Engineering an antibody Fv against Trichuris muris L-dopachrome isomerase

The antibody covers a patch of helices and adjoining loops on L-dopachrome isomerase from Trichuris muris. It is a mixed surface, where acidic, basic and polar side chains lie among nonpolar ones.

Target sequence: MPMITVASSVPADQIPVEFCSLLTDLLAAMLQKPRERVVVHLMSDQRVRVGNSDEPSVVASLSSIGKIGADFNQEHLNQLCSFFRKHLNVSPKNTVVRFVDLIPINVAWNGQLRDK

Starting Fv: VH: DVQLQESGPSLVKPSQTLSLTCSVTGDSIKNRAWSWIRKFPGNRLEYMGYVRYKNITFYNPSLKSRISITRDTSKNQYYLDLNSVTTEDTATYYCANIDRAYWGQGTLVTVSA VL: DIVLTQSPATLSVTPGNSVSLSCRASQSVFHFSHWYQQKSHESPRLLIKFTFLRESGIPSRFSGSGSGTDFTLSINSVETEDFGMYFCQQDPIDPETFGGGTKLEIK

Modelled complex:
Amino acid sequence: MPMITVASSVPADQIPVEFCSLLTDLLAAMLQKPRERVVVHLMSDQRVRVGNSDEPSVVASLSSIGKIGADFNQEHLNQLCSFFRKHLNVSPKNTVVRFVDLIPINVAWNGQLRDK
Amino acid sequence: DVQLQESGPSLVKPSQTLSLTCSVTGDSIKNRAWSWIRKFPGNRLEYMGYVRYKNITFYNPSLKSRISITRDTSKNQYYLDLNSVTTEDTATYYCANIDRAYWGQGTLVTVSA
Amino acid sequence: DIVLTQSPATLSVTPGNSVSLSCRASQSVFHFSHWYQQKSHESPRLLIKFTFLRESGIPSRFSGSGSGTDFTLSINSVETEDFGMYFCQQDPIDPETFGGGTKLEIK
């Protein structure tokens, strides 16, 4: 089950209303998972600072059961950075992404663990 | 449903400014990004640019010295101004939202003396 | 600018047959390839976004595939309403660019 949290200093009224649905589509394509299994959590208007810059910034966490690791993460990062630049006007230098490979027993949805 | 409609002159003389309006209904333009795209004779499409909140813009570098995209949220409209046109600017002009789910009908603008 | 090269320029097909339309990018655009249909005197219509994902209301006979630099739009069992122009488009690398188009016409 792919999940992304996006914390950004960008104000809500500067974020396209379609941001979350477009990010769902991107993750579904990137991770080759059905859209209905993708979770997007956007937190706008956050106090986020990358280094000593006052520029708009993003701290994100992308988690998935599989498709995370050395063979995947750079491509994910490139696609996420392009997406955040286009839709949030946040440059890659102000974008931090944590990647988390989930163990199925540590993920639950719809009252069930994802250990299958 | 979101609808977009282009309006403006169909004929513009060389060296003049081409000015078009996109009227949007069914949603507010305030929180979305709005683009202009044109189609030349011969079916070549060109992305021109967009405007978004706080009038943040992007312009195709091929047009940067000539193009301006602005908006008026009180009228729910956004605008294209293309300066110093030539016959090579003859095209069908489209407005569209950022993800291209919604397009206007397009308006043919001919540039001729 | 990223050049998208579409081939063939024209594709003649008998309704009921299947076709594949090619789009090749001059450098990687990851999964940010999108496909549009434009019929005569109409606006472009988004068919496929992010290489694979059909837009709402698009028939299942349309599908997309590819990644990086090579992308394909497939139409399974072409119908008479499918004839027209098809464009690919990339958007992660500014400026956004379109391919030159493929005309799908009746054989």

Antibody residues are marked HC for the heavy chain or LC for the light chain, and unmarked residues belong to the target. Numbering runs sequentially along each chain. Each mutant is made from, and compared with, the best design so far, called the template. All structures and outcomes here are computed rather than measured, so real binding may differ.

The first swap is LC H31E, in CDR-L1, and predicted affinity is severely compromised. The histidine makes hydrogen bonds to Q79, including one through its backbone. With glutamate there, the Fv cannot be placed reliably on the target. A negative charge may be unwelcome near E75, though there are no trustworthy new contacts to confirm this. The starting design remains the template.

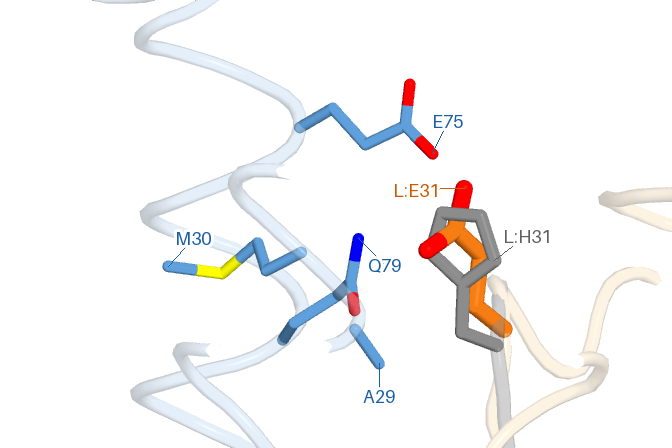
LC H31E beside A29, M30, E75 and Q79, with the old side chain in gray, the new one in orange and target residues in blue. The close-ups each come from a single predicted structure, whose polar contacts are dashed; the discussion ignores those that don't recur across predictions.

The binder carrying HC R32E, in CDR-H1, is predicted to underperform the template. The arginine rests against V17 and forms a salt bridge with E18, whereas the mutant has no well-defined binding position. Reversing the charge probably turns an attraction to E18 into a repulsion, and the swap is dropped.

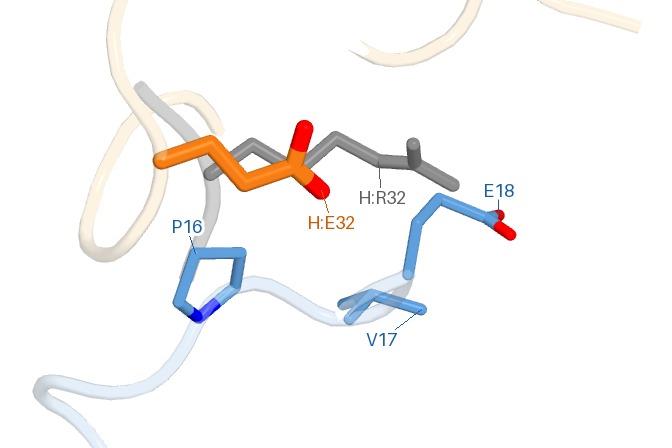
HC R32E with target residues P16, V17 and E18.

With HC I56V and LC F50P together, the binder is expected to bind much less tightly. HC I56, in CDR-H2, only grazes N89, while LC F50, in CDR-L2, lies against D25 and L26. The mutant complex is too uncertain to interpret. Proline is the likelier culprit, since it removes an aromatic surface and restricts the backbone, but the pairing leaves that unproven. Neither swap is kept.

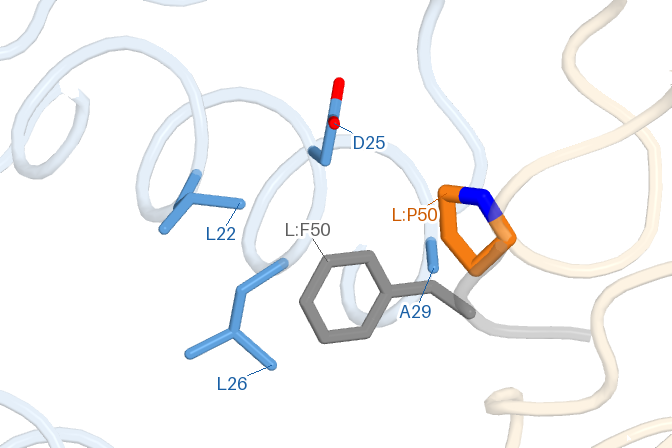
LC F50P with target residues L22, D25, L26 and A29.

In silico, the framework swap LC K49Y should lower affinity for the target. The lysine lies against D25 and forms a salt bridge with it, although it also comes near the positive charge of R35. Tyrosine yields no dependable arrangement of the complex. The salt bridge seems to be worth more than any relief from repulsion, so the lysine stays.

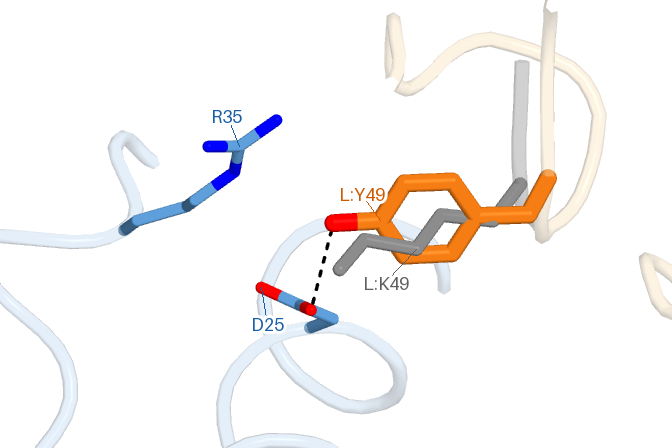
LC K49Y with target residues D25 and R35.

Predicted affinity following HC R52L and LC E96D turns out essentially unchanged. In CDR-H2, the arginine's hydrogen bonds to the backbone of Q14 and H87 give way to glancing leucine contacts with K86 and N89. In CDR-L3, aspartate preserves the salt bridge that glutamate makes with K86. New packing of HC N31 against V17 and HC K54 against Q14 may offset the lost bonds. The template is retained.

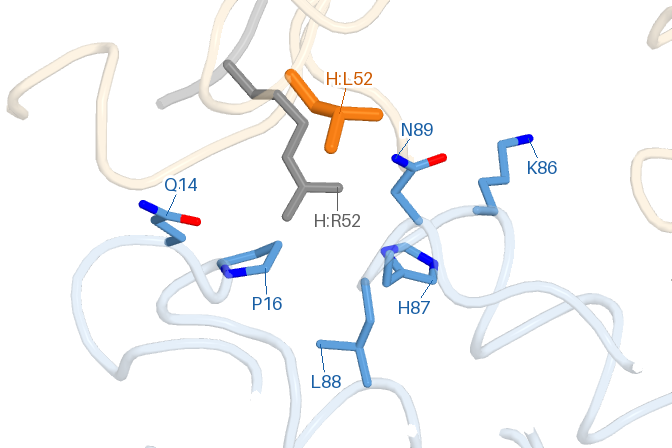
HC R52L with target residues including Q14, K86, H87 and N89.

Once HC N31G and HC R32S are introduced into CDR-H1, binding is expected to increase relative to the template. Glycine keeps the asparagine's backbone-to-backbone hydrogen bond with V17. Serine gives up the arginine's packing against V17 and replaces the salt bridge to E18 with a hydrogen bond. Elsewhere, HC D99 settles against E18, HC I98 loses its contact with K86, and HC R100 no longer sits near that lysine's like charge. Smaller side chains may let the heavy chain seat more comfortably, but this mutant cannot divide the credit between them. Both swaps enter the template.

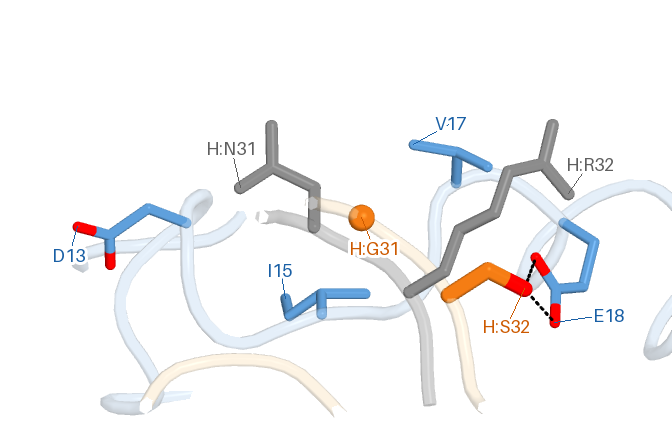
HC N31G and HC R32S with target residues D13, I15, V17 and E18.

For HC K54R, in CDR-H2, predicted affinity is about the same. Lysine and arginine both lean against Q14, and one long, basic side chain apparently serves as well as the other. The template keeps its lysine.

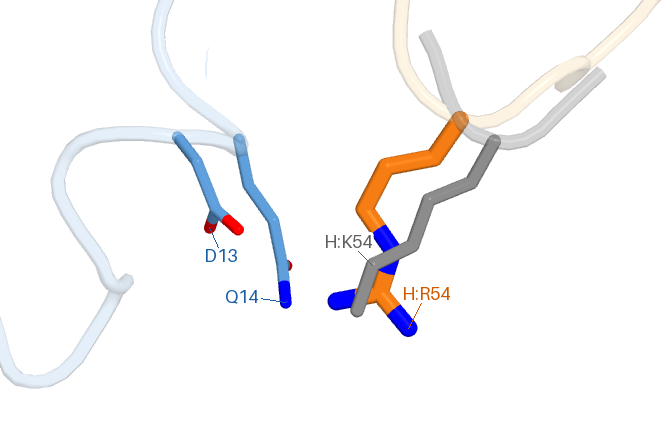
HC K54R with target residues D13 and Q14.

The binder carrying LC F30Q, in CDR-L1, roughly matches the template in modelled binding. Glutamine retains the ring's packing against N78 and Q79 and adds hydrogen bonds to S82 and the backbone of Q79. LC H31 also gains a hydrogen bond to E75 and packing against Q79. Polar groups must shed water to bond with one another, which may explain why these additions bring no net benefit. The swap is not adopted.

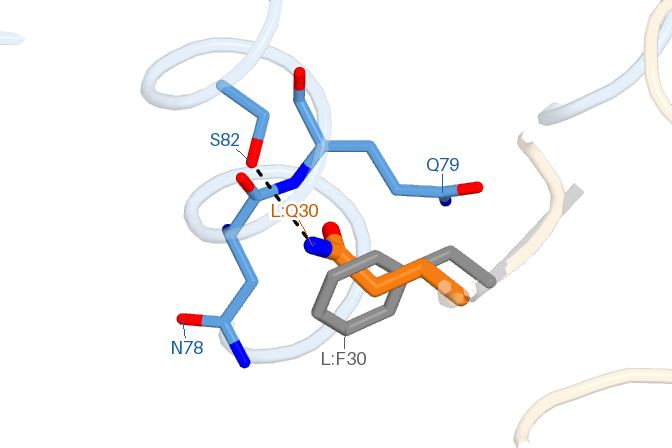
LC F30Q with target residues N78, Q79 and S82.

With LC L53A, in CDR-L2, the binder is expected to bind about as tightly. Leucine touches both D25 and R35, while alanine reaches only D25. HC R100 gains packing against V17, LC H31 against A29 and LC F50 against L22, but HC G31 loses its backbone bond to V17 and LC K49 its packing against D25. These shifts plausibly cancel, and the template stands.

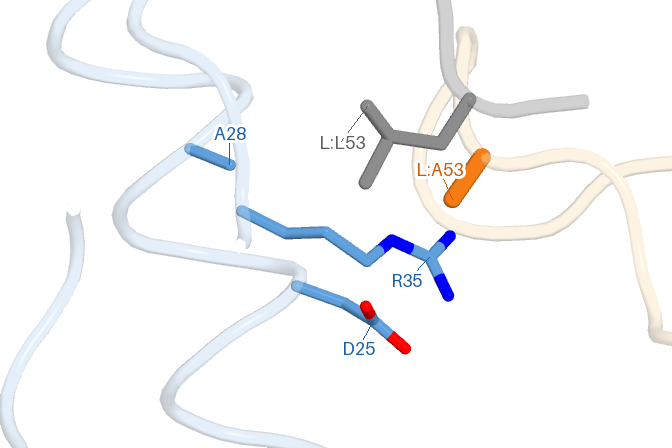
LC L53A with target residues D25, A28 and R35.

In silico, HC A33F in CDR-H1 should raise affinity for the target. Alanine scarcely reaches E18, whereas phenylalanine extends to P16 and H87. Proline and histidine rings are good partners for an aromatic side chain, which probably fills space that a methyl group leaves empty. The gain comes despite the loss of the backbone bond between HC G31 and V17. This mutant becomes the template.

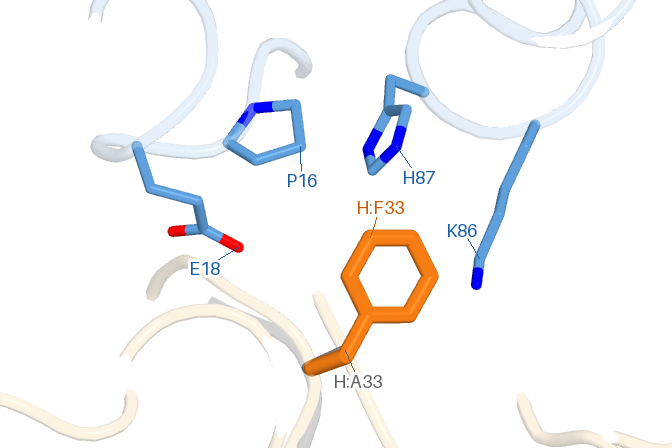
HC A33F with target residues P16, E18, K86 and H87.

Computed affinity following LC L53V turns out much the same. In the current template the leucine rests on D25 and A28, while the shorter valine only brushes D25 and R35. Together with the alanine result, this suggests that packing at this CDR-L2 position contributes little. Leucine is left in place.

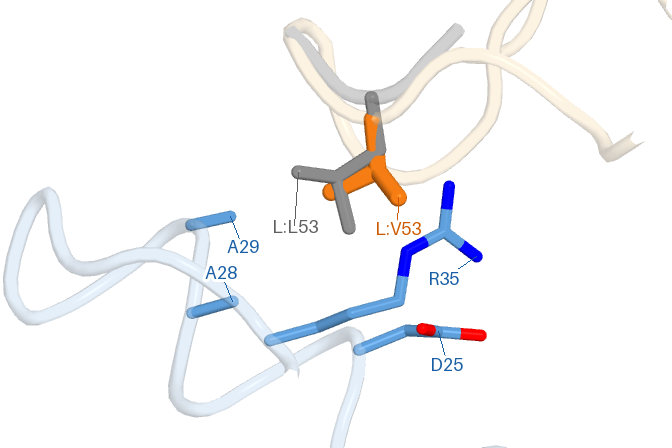
LC L53V with target residues D25, A28, A29 and R35.

Once LC R54N is made in the same loop, binding is expected to stay level with the template. The arginine has no persistent partner on the target at this stage, and asparagine merely skims R35. Around K86, HC Y50 and LC P92 gain packing while LC D91 loses a backbone hydrogen bond. Little seems to depend on this side chain, and the swap is set aside.

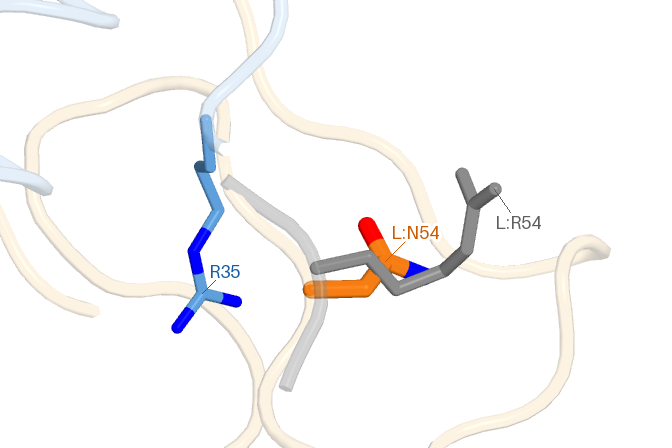
LC R54N with target residue R35.

For HC G31N, which restores the starting residue in CDR-H1, predicted affinity is improved. The template's glycine has no stable contact with the target, and asparagine recovers the backbone-to-backbone hydrogen bond with V17. Because this bond uses main-chain atoms, the side chain probably helps indirectly, by making the loop less flexible. The result hints that HC R32S drove the earlier paired gain, although HC F33 has since changed the surroundings. The asparagine is carried forward.

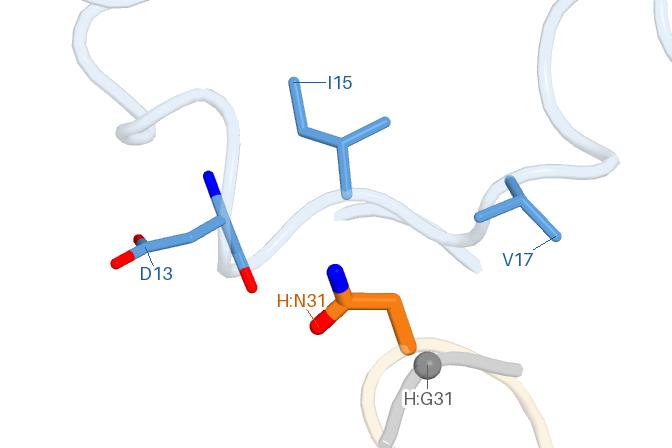
HC G31N with target residues D13, I15 and V17.

The binder carrying HC R100Y, in CDR-H3, is predicted to fall short of the template. The arginine lies against E18, but tyrosine finds no lasting contact. A flexible, positive side chain presumably suits this acidic neighbor better than a rigid ring does. The template is unchanged.

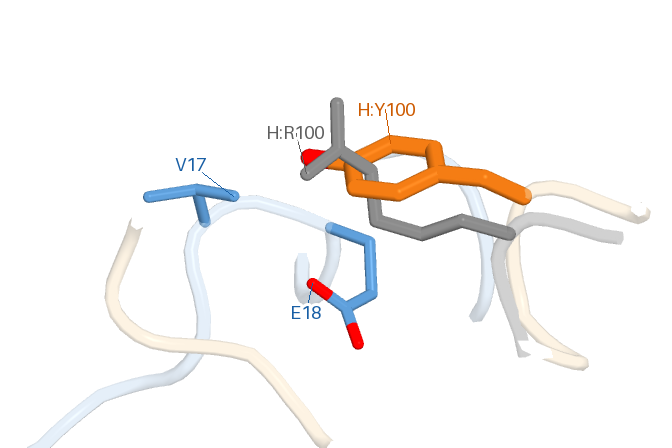
HC R100Y with target residues V17 and E18.

With HC R100G, the binder is expected to bind less tightly. Glycine loses the arginine's contact with E18 and makes no steady one of its own. HC D99 also loses its packing against E18, and HC R52 its hydrogen bond to the backbone of K86, although LC D94 gains a salt bridge with K86. Since both a large and a minimal replacement do worse, arginine's reach and charge probably matter more than bulk. The arginine stays.

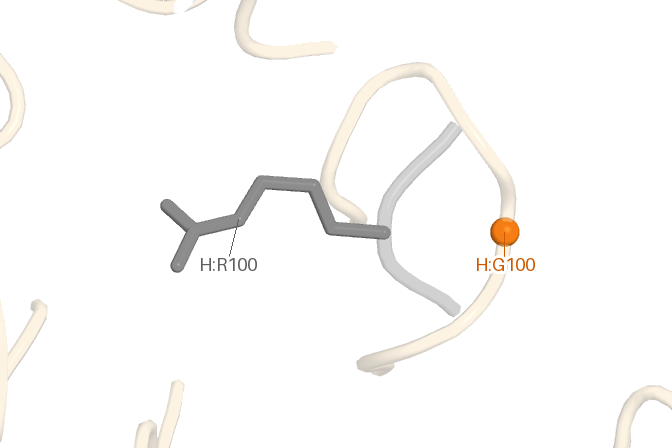
HC R100G, with the old binder laid onto the new pose and no target residue close enough to be drawn.

In silico, LC F32L in CDR-L1 should lower affinity for the target. Phenylalanine spans L26 and Q79, whereas leucine keeps only Q79. HC R52 also loses its bonds to the backbone of Q14 and K86, and LC L53 parts from A28. A new salt bridge from HC D99 to K86 and packing of LC H31 against E75 and Q79 appear not to compensate. The broad ring seems necessary to reach L26, and it is retained.

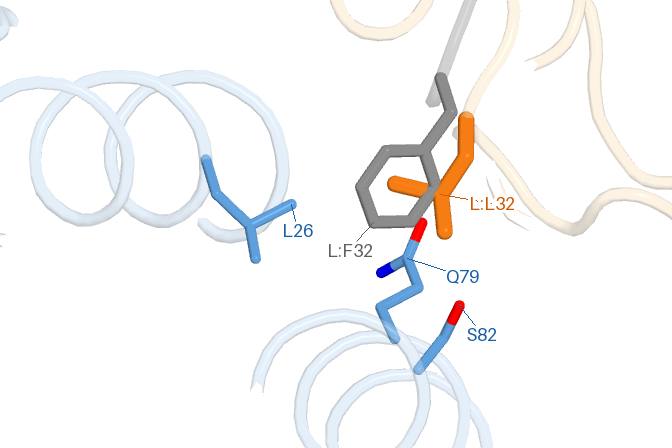
LC F32L with target residues L26, Q79 and S82.

Predicted affinity following HC D99N and LC D91S turns out higher. In CDR-H3, the aspartate packs against E18 and L22 but holds a negative charge beside that of E18. Asparagine, similar in shape and neutral, keeps the packing and forms hydrogen bonds with E18 and H87. In CDR-L3, LC D91 bonds to K86 through its backbone, while the serine has no consistent contact. Neighboring LC P92 now makes a backbone bond to K86, HC Y50 packs against that lysine, and LC F50 reaches L22. Relief of repulsion at E18 is an attractive explanation, but neither swap is tested alone. Both are kept.

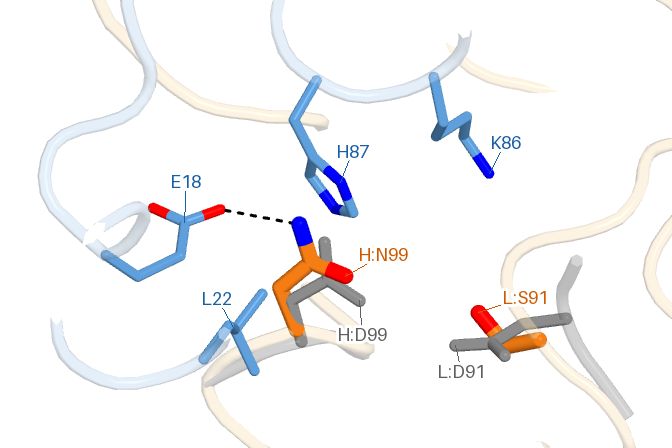
HC D99N and LC D91S with target residues E18, L22, K86 and H87.

This mutant is the best design overall. It differs from the start by HC R32S, HC A33F, HC D99N and LC D91S, and it is predicted to bind far better, with a confidently modelled interface.

Final Fv: VH: DVQLQESGPSLVKPSQTLSLTCSVTGDSIKNSFWSWIRKFPGNRLEYMGYVRYKNITFYNPSLKSRISITRDTSKNQYYLDLNSVTTEDTATYYCANINRAYWGQGTLVTVSA VL: DIVLTQSPATLSVTPGNSVSLSCRASQSVFHFSHWYQQKSHESPRLLIKFTFLRESGIPSRFSGSGSGTDFTLSINSVETEDFGMYFCQQSPIDPETFGGGTKLEIK

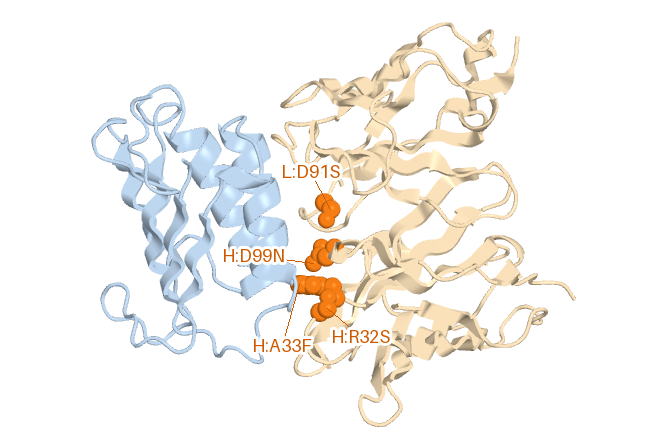
The whole final complex, with the target in pale blue, the binder in pale orange and side chains that differ from the start as orange spheres.

On the heavy chain, the predictions favor neutral hydrogen-bonding residues facing E18, namely HC S32 and HC N99, with the long, basic HC R100 alongside. They also favor HC N31 for the backbone bond to V17 and an aromatic ring at HC F33 against P16 and H87. On the light chain, the preferred arrangement places the rings of LC F32 and LC F50 over L26, LC H31 against Q79 and the positive LC K49 beside D25. The acidic LC D94 and LC E96 pair with K86 in the final model.

HC K54, LC F30, LC L53 and LC R54 tolerate the replacements tried, with no predicted gain. The predictions argue against acidic residues facing E18 or replacing LC H31, against giving up HC R100, LC K49 or the ring of LC F32, and probably against proline in place of LC F50.